Side-chain substitutions in a nanobody against a bacterial diphosphokinase

The target is bacterial 2-amino-4-hydroxy-6-hydroxymethyldihydropteridine diphosphokinase: MYTYYISVGSNMGDKKGYIHSAFQSLQQHEAVSKVISSTLIETEPWGYTEQDTFVNGMWFCESTLEPHQMLGLIQCLEKGAGRKRLIHWGPRTLDLDIILAYDSQGAMLSLNDATLVVPHPHFWDRSFVLEPLYELLPTFTYKDMTINERLAQLSE

The starting binder is a nanobody (VHH): EVQLLESGGGEVQPGGSLRLSCAASGFTISDNVMHWYRQAPGKQREWVSTIWTEGYTRYASSVKGRFTISRDNAKNTLYLQMSSLRAEDTAVYYCAKLNREATDPDEYHYWGQGTLVTVKP

Predicted structure:
Amino acid sequence: MYTYYISVGSNMGDKKGYIHSAFQSLQQHEAVSKVISSTLIETEPWGYTEQDTFVNGMWFCESTLEPHQMLGLIQCLEKGAGRKRLIHWGPRTLDLDIILAYDSQGAMLSLNDATLVVPHPHFWDRSFVLEPLYELLPTFTYKDMTINERLAQLSE
Amino acid sequence: EVQLLESGGGEVQPGGSLRLSCAASGFTISDNVMHWYRQAPGKQREWVSTIWTEGYTRYASSVKGRFTISRDNAKNTLYLQMSSLRAEDTAVYYCAKLNREATDPDEYHYWGQGTLVTVKP
């Protein structure tokens, strides 16, 4: 039984509708149990500032899927939402990323291979990841720092 | 037991101001990420604002610059100061926090009963 924290985002089309449909599909998957979503918040577009705001959140789930299997599942969920990336940092219908993963013993996984890097390599630098992560995992620390301490650094 | 009670709603003219309150019991507001939501008639509930435990705030683009979320830790009370009110701000306003113990999607948040804000011409 693995535990996952999955970042979710959308800034194109029916943003909350795409997120809600994907969440329901995750909930209904036979290998996925307990699923919790953070509050969805509006954030600034990453990169290209003329776009609409993003809707961002975090999903917690427990699953028997190992990390590469979970990656395959969330990629299927992105395709179901008709994922588009018109420019490198442009609008996205649905964007899902594995941020953190834990094994059945509660140990944080460290993966770095050609298809998957966990913890996500940029998560600690992104307030739109850290803010919803804090709501689900307020005790989390990384590199000897709490999420709130890191968010204070990022807001400077 | 977690309980949330909103108050301070009422009728107001366009451009007016109101201050909403949310009295909390069964938990400490300053130890939790707290939210305001609103629901206009016939619409889905929408996120308005969030305050994090360290005091960071975020706002929906529709209210940014007009609404201010805050709290009084001594009174264990969350606030929403609303100014420059518009017709589209008419809604029932709810405070909320995440229920990490929930196993049912309908129970993912603790909600108050709501307080009605009506912006009149």
């Amino acid at each position: 039984m693995y535990t996952y924290y999955i970042s979710v985002g959308s800034n194109m089309g029916d943003k909350k509708g795409y997120i809600h449909s994907a969440f329901q599909s995750l909930q209904q998957h036979e290998a996925v149990s307990k699923v919790i979503s953070s509050t969805l918040i509006e954030t600034e577009p990453w990169g290209y500032t003329e776009q609409d705001t993003f809707v961002n959140g975090m999903w917690f789930c427990e699953s028997t899927l190992e990390p590469h299997q979970m990656l395959g599942l969330i990629q299927c969920l992105e395709k179901g939402a008709g994922r588009k990336r018109l420019i490198h940092w442009g609008p996205r219908t649905l964007d899902l990323d594995i941020i953190l993963a834990y094994d059945s013993q509660g140990a944080m996984l460290s993966l770095n291979d050609a298809t998957l890097v966990v913890p996500h390599p940029h998560f600690w630098d992104r307030s739109f990841v850290l803010e919803p992560l804090y709501e689900l995992l307020p005790t989390f620390t990384y590199k000897d720092m709490t999420i709130n301490e890191r968010l204070a650094q990022l807001s400077e | 037991e977690v309980q949330l009670l909103e108050s301070g709603g009422g009728e107001v003219q366009p451009g007016g101001s109101l201050r909403l309150s949310c009295a909390a019991s069964g938990f400490t507001i300053s130890d939790n990420v707290m939210h305001w939501y609103r629901q206009a008639p016939g619409k889905q509930r929408e996120w308005v604002s969030t305050i994090w435990t360290e005091g960071y705030t975020r706002y929906a683009s529709s209210v940014k610059g007009r609404f201010t979320i805050s709290r009084d830790n001594a009174k264990n009370t969350l606030y929403l100061q609303m100014s420059s009110l518009r017709a589209e701000d008419t809604a029932v306003y709810y405070c909320a926090k995440l229920n990490r113990e929930a196993t049912d999607p309908d129970e993912y948040h603790y909600w108050g009963q709501g307080t009605l804000v009506t912006v009149k011409p």

The site combines the target's Val35 to Glu42 stretch of strand and loop with helical surfaces bearing Phe23, Gln27, Glu131, Tyr134, Glu135 and Leu151. Residues are numbered sequentially along each chain, not by an antibody scheme. All structures here are computed, and each effect on binding is estimated by scoring the modelled interface, not measured. Each design is made from the best one so far, called the baseline.

The first design, W52V, replaces a CDR2 tryptophan that lies against target Ile41, Glu131 and Tyr134 and hydrogen bonds to the Glu131 backbone. The substitution is predicted to be harmful. No reliable binding pose emerges, probably because valine can neither span that surface nor donate the bond.

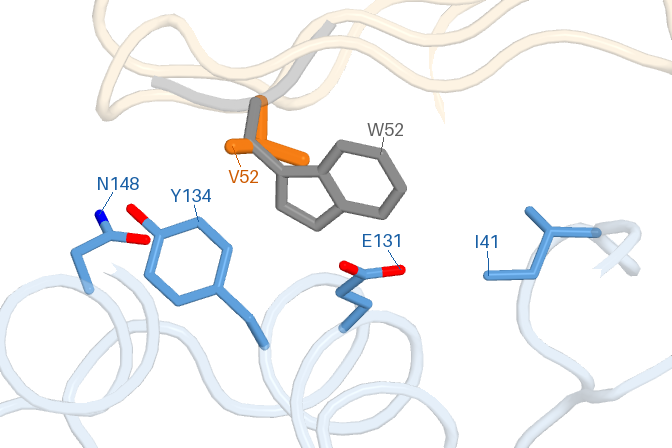
W52V laid onto the baseline pose near target Ile41, Glu131 and Tyr134, with the old side chain gray, the new one orange and target residues blue. Only one of the repeated predictions is pictured each time, with dashes for its possible hydrogen bonds; the text counts only contacts that most of the models share.

Also in CDR2, R58I removes an arginine that rests on target Glu131 and forms a salt bridge with it. This is expected to reduce affinity. The nanobody's placement becomes uncertain, plausibly because isoleucine offers the glutamate no countercharge.

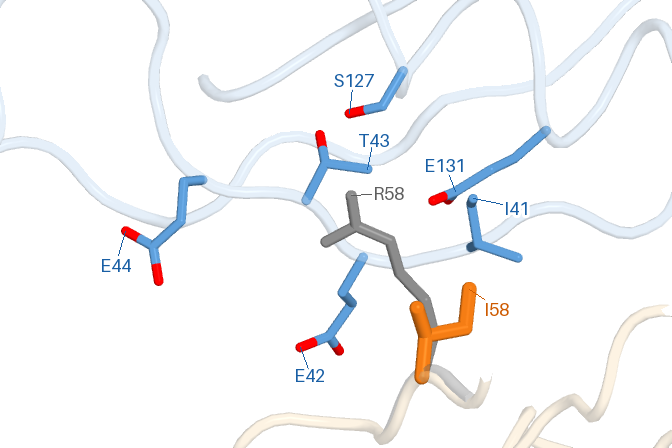
R58I overlaid on the baseline pose beside target Ile41 and Glu131.

In CDR3, Tyr108 touches target Phe23 and Ile36 and hydrogen bonds to Gln27 and the Val35 backbone. Changing it alone, as Y108I, is predicted to diminish binding. There is no dependable pose to inspect, but isoleucine's side chain cannot hydrogen bond, which may matter beside a target strand.

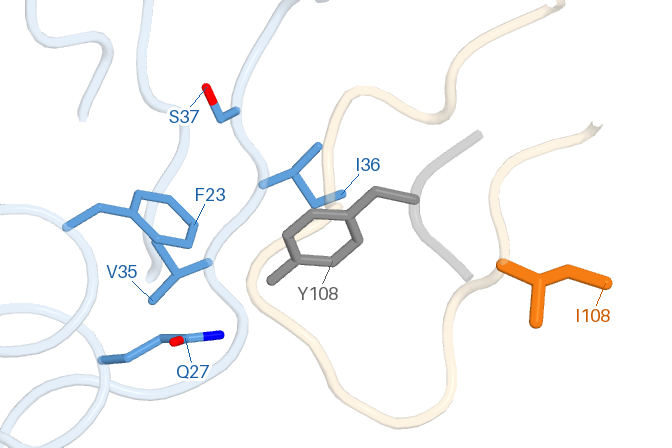
Y108I overlaid on the baseline pose near target Phe23, Gln27 and Ile36.

The next design combines R58Y, L98V and Y108K. It alters the bridging arginine, the same tyrosine, and a CDR3 leucine that contacts target Ile36 and Glu135. By the score, it is inferior to the baseline. The complex is poorly defined, and the blame cannot be divided among the substitutions.

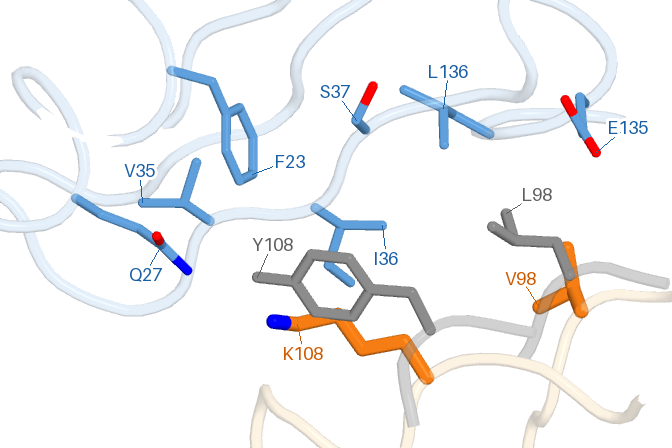
Y108K and L98V laid onto the baseline pose near target Phe23, Ile36 and Glu135.

W52L puts leucine where the tryptophan meets target Ile41, Glu131 and Tyr134. Binding is predicted to diminish, and the pose is unreliable. Leucine is larger than valine, so its failure suggests that aliphatic bulk is a poor replacement for a broad ring bearing a hydrogen bond donor.

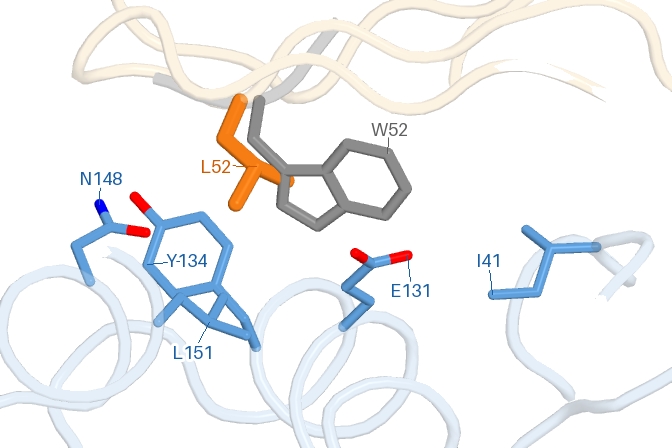
W52L with target Ile41, Glu131 and Tyr134.

R58F exchanges the arginine paired with target Glu131 for an aromatic ring. The predicted effect is harmful. Again the nanobody has no settled position, consistent with a need for charge more than bulk here.

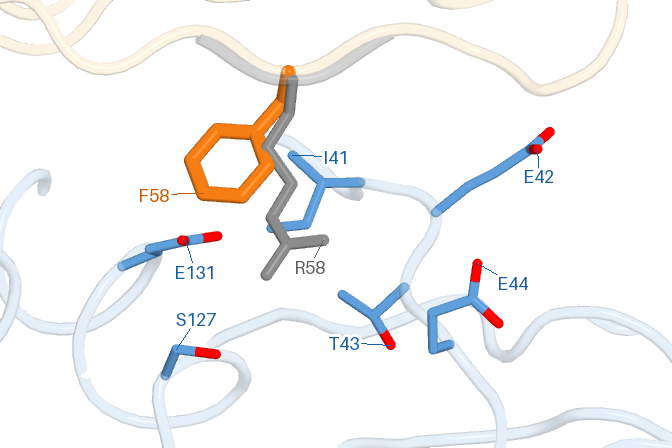
R58F overlaid on the baseline pose near target Ile41, Thr43 and Glu131.

Y56L, L98R and Y108Q come together. Binder Tyr56, in CDR2, lies on target Leu151 and Ala152 and hydrogen bonds to the backbones of Asn148 and Ala152, while binder Leu98 and Tyr108 both touch target Ile36. The combination is expected to reduce affinity. Without a trustworthy pose, the contacts cannot show which change is responsible.

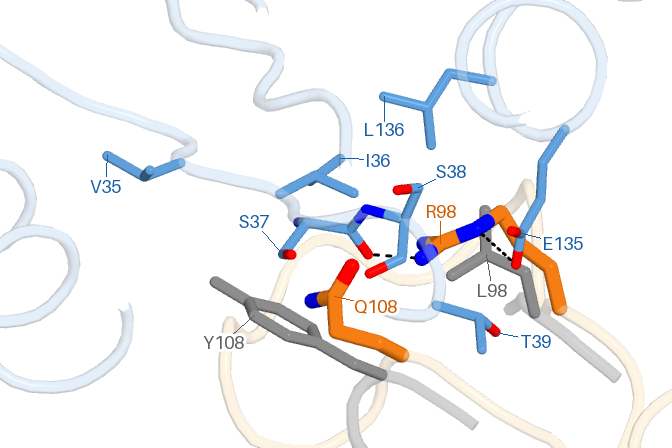
L98R and Y108Q with target Ile36, Ser37 and Glu135.

Y56R changes only the tyrosine that sits against target Leu151 and Ala152. It is predicted to boost binding greatly, and this design becomes the baseline. Arg56 still touches target Leu151 and adds a salt bridge to Glu131, which now has two arginine partners. That pairing apparently outweighs the loss of the tyrosine's hydrogen bonds, and of contacts from binder Arg100 to target Pro138 and binder Tyr108 to target Ile36.

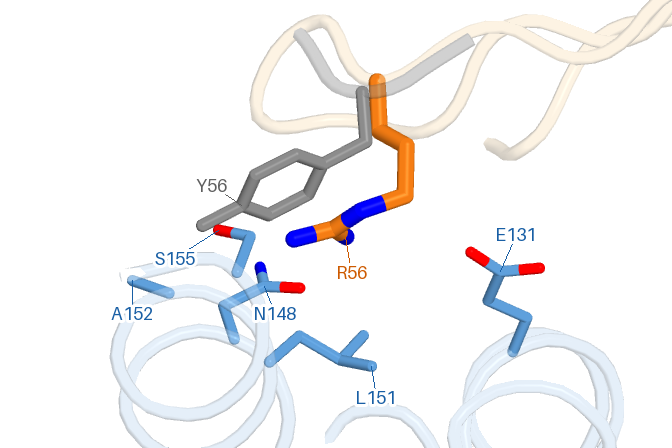
Y56R with target Glu131, Leu151 and Ala152.

With Arg56 in place, the next design adds V33Y, W52V and R100V. Besides the tryptophan, it changes a CDR1 valine touching target Tyr134 and Glu135, and a CDR3 arginine now bonded to the backbone of target Leu136. The result is far inferior by the score and lacks a credible pose. W52V is already unfavorable alone, so the effects of the other two remain unknown.

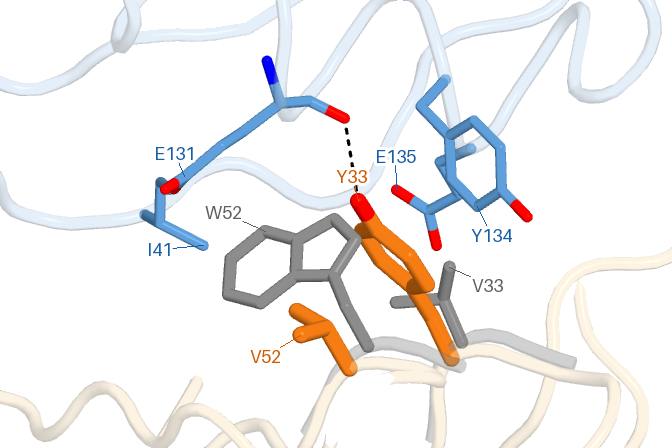
V33Y and W52V with target Ile41, Glu131, Tyr134 and Glu135.

P105F replaces a CDR3 proline that, in this baseline, rests against target His20 and Phe23. The substitution is predicted to be helpful and is carried forward. Phe105 keeps both neighbors and also reaches target Ile19, so the larger ring probably buries more of this helix's nonpolar face.

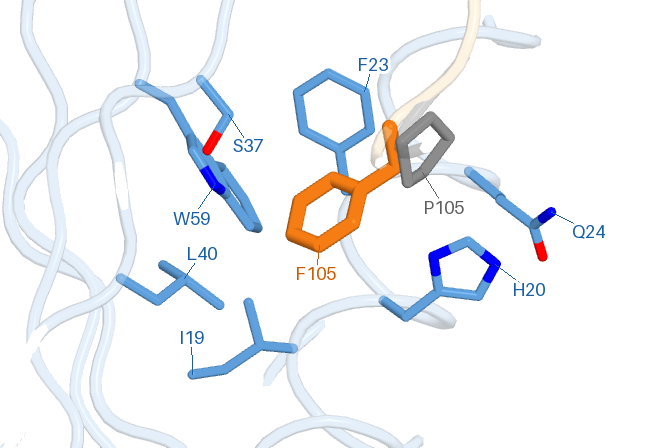
P105F with target Ile19, His20 and Phe23.

V33A, R56I and Y108T shorten three side chains: the valine on target Tyr134 and Glu135, the arginine on Glu131 and Leu151, and the tyrosine on Phe23, Val35 and Ile36. Together they are expected to reduce affinity sharply. Ala33 retains only target Glu135, Ile56 retains only Leu151, and Thr108 just grazes Ser37. Binder Trp52 also loses its hydrogen bond and its contact with target Tyr134. A few contacts form elsewhere, but the combined losses, including a salt bridge, seem to dominate.

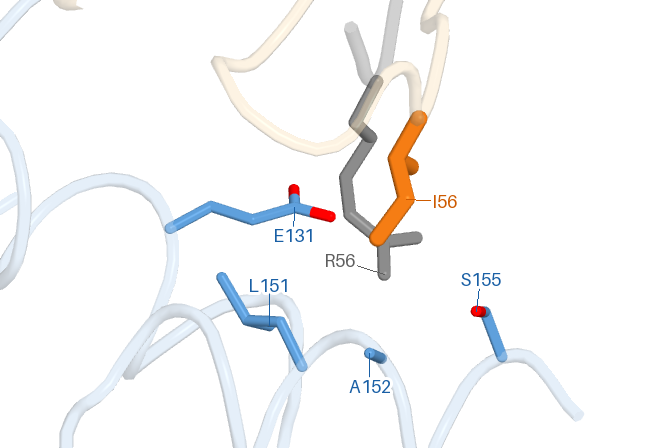
R56I with target Glu131 and Leu151.

H35I removes a CDR1 histidine that touches target Thr39 and hydrogen bonds to both Thr39 and Glu135. It is predicted to be very harmful, leaving no well-defined complex. A nonpolar side chain would probably strand two polar groups that the histidine ring links.

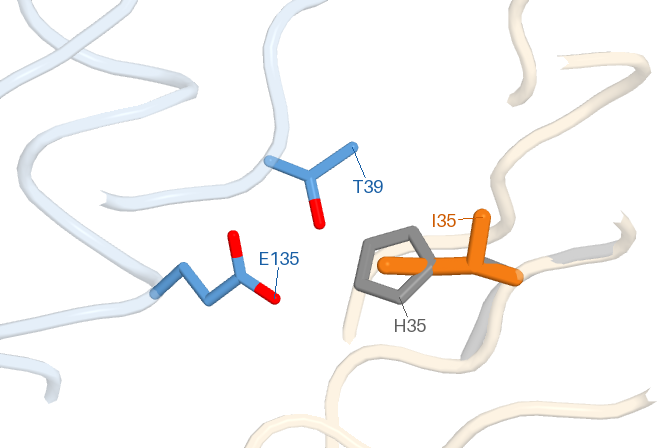
H35I laid onto the baseline pose with target Thr39 and Glu135.

R58E reverses the charge of an arginine that now lies along target Ile41 and Thr43 while pairing with Glu131. Predicted binding diminishes greatly. The pose is uncertain, but repulsion is a likely cause, since target Glu42, Glu44 and Glu131 are all nearby.

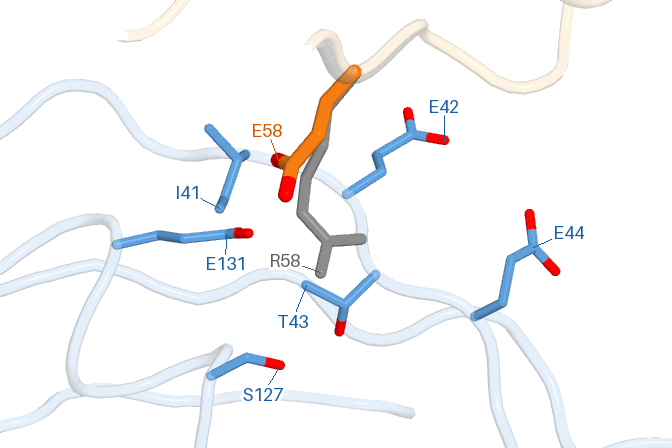
R58E overlaid on the baseline pose among target Glu42, Glu44 and Glu131.

W52H, L98I and T103Q change the tryptophan, the leucine now touching target Glu135 and Leu136, and a CDR3 threonine whose backbone bonds to target Gln27. The score rates this design far inferior. Ile98 preserves the leucine's contacts, whereas Gln103 scarcely reaches Gln27. His52 touches and bonds to target Glu131 but misses Ile41 and Tyr134, and binder Arg58 loses some packing. The smaller ring is a plausible contributor, though its effect is not isolated.

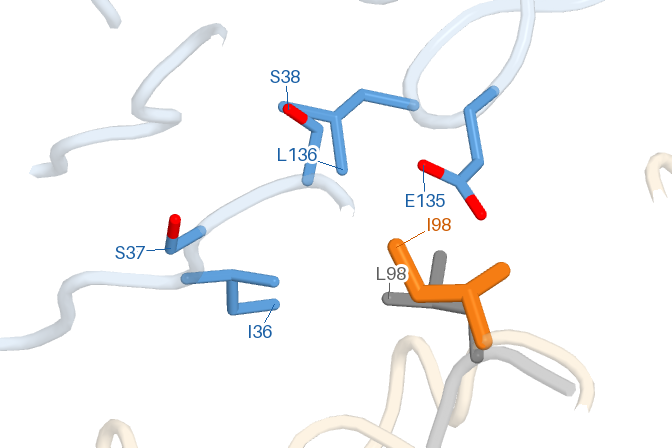
L98I with target Ile36, Glu135 and Leu136.

Another design combines D31S, E54A and Y108N. Binder Asp31 has no consistent target contact, Glu54 touches target Asn148, and Tyr108 lies on target Phe23, Val35 and Ile36, bonding to Gln27 and the Val35 backbone. The set is expected to enhance affinity, and all three substitutions are kept. Ser31 still has no steady partner, Ala54 still touches Asn148, and Asn108 trades the tyrosine's contacts for a hydrogen bond to the backbone of target Ser37. Binder Arg58 gains a bond to target Ser127 and Leu98 reaches target Ser38, while binder Trp47 and Arg56 lose a little packing. The new bonds may help, as may removing two negative charges from a binder facing an acidic site, but no one substitution can be credited.

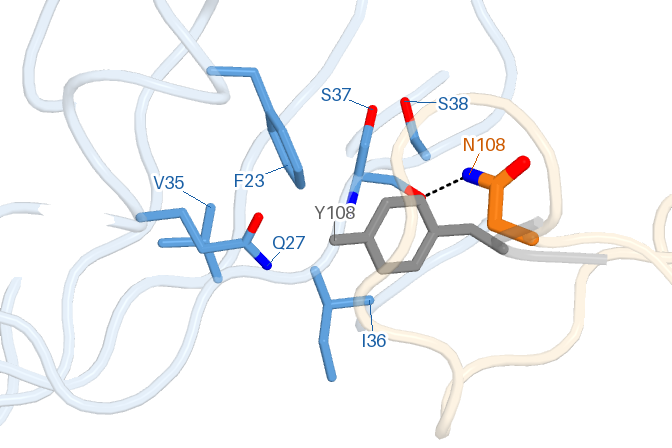
Y108N with target Phe23, Val35, Ile36 and Ser37.

This design is the best overall and is far superior to the start by the score. It carries D31S, E54A, Y56R, P105F and Y108N, and its interface is predicted with confidence: EVQLLESGGGEVQPGGSLRLSCAASGFTISSNVMHWYRQAPGKQREWVSTIWTAGRTRYASSVKGRFTISRDNAKNTLYLQMSSLRAEDTAVYYCAKLNREATDFDENHYWGQGTLVTVKP

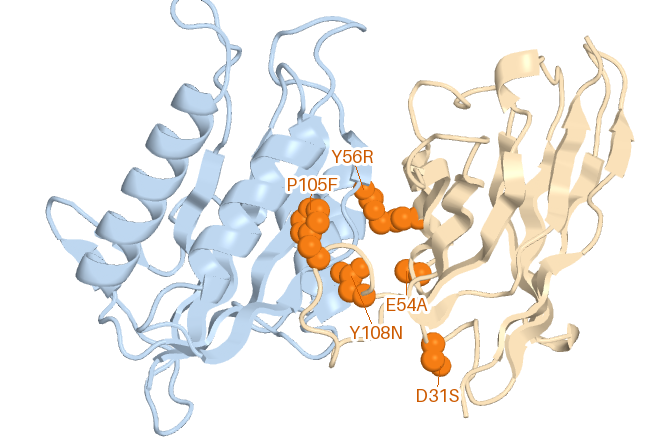
The whole final complex, with the target pale blue, the binder pale orange and the side chains that differ from the start as orange spheres.

The predictions favor a binder that meets this target's acidic patch with positive charge, placing arginines at 56 and 58 around target Glu131. They favor tryptophan at 52 to span target Ile41 and Tyr134, histidine at 35 to link target Thr39 and Glu135, and phenylalanine at 105 over target Ile19, His20 and Phe23. At binder position 108, the favored designs have a side chain that hydrogen bonds to the target's strand backbone, either tyrosine or, alongside Ser31 and Ala54, asparagine. The choices to avoid are smaller residues at 52, uncharged or acidic residues at 58, and an aliphatic side chain such as isoleucine at 35 or 108.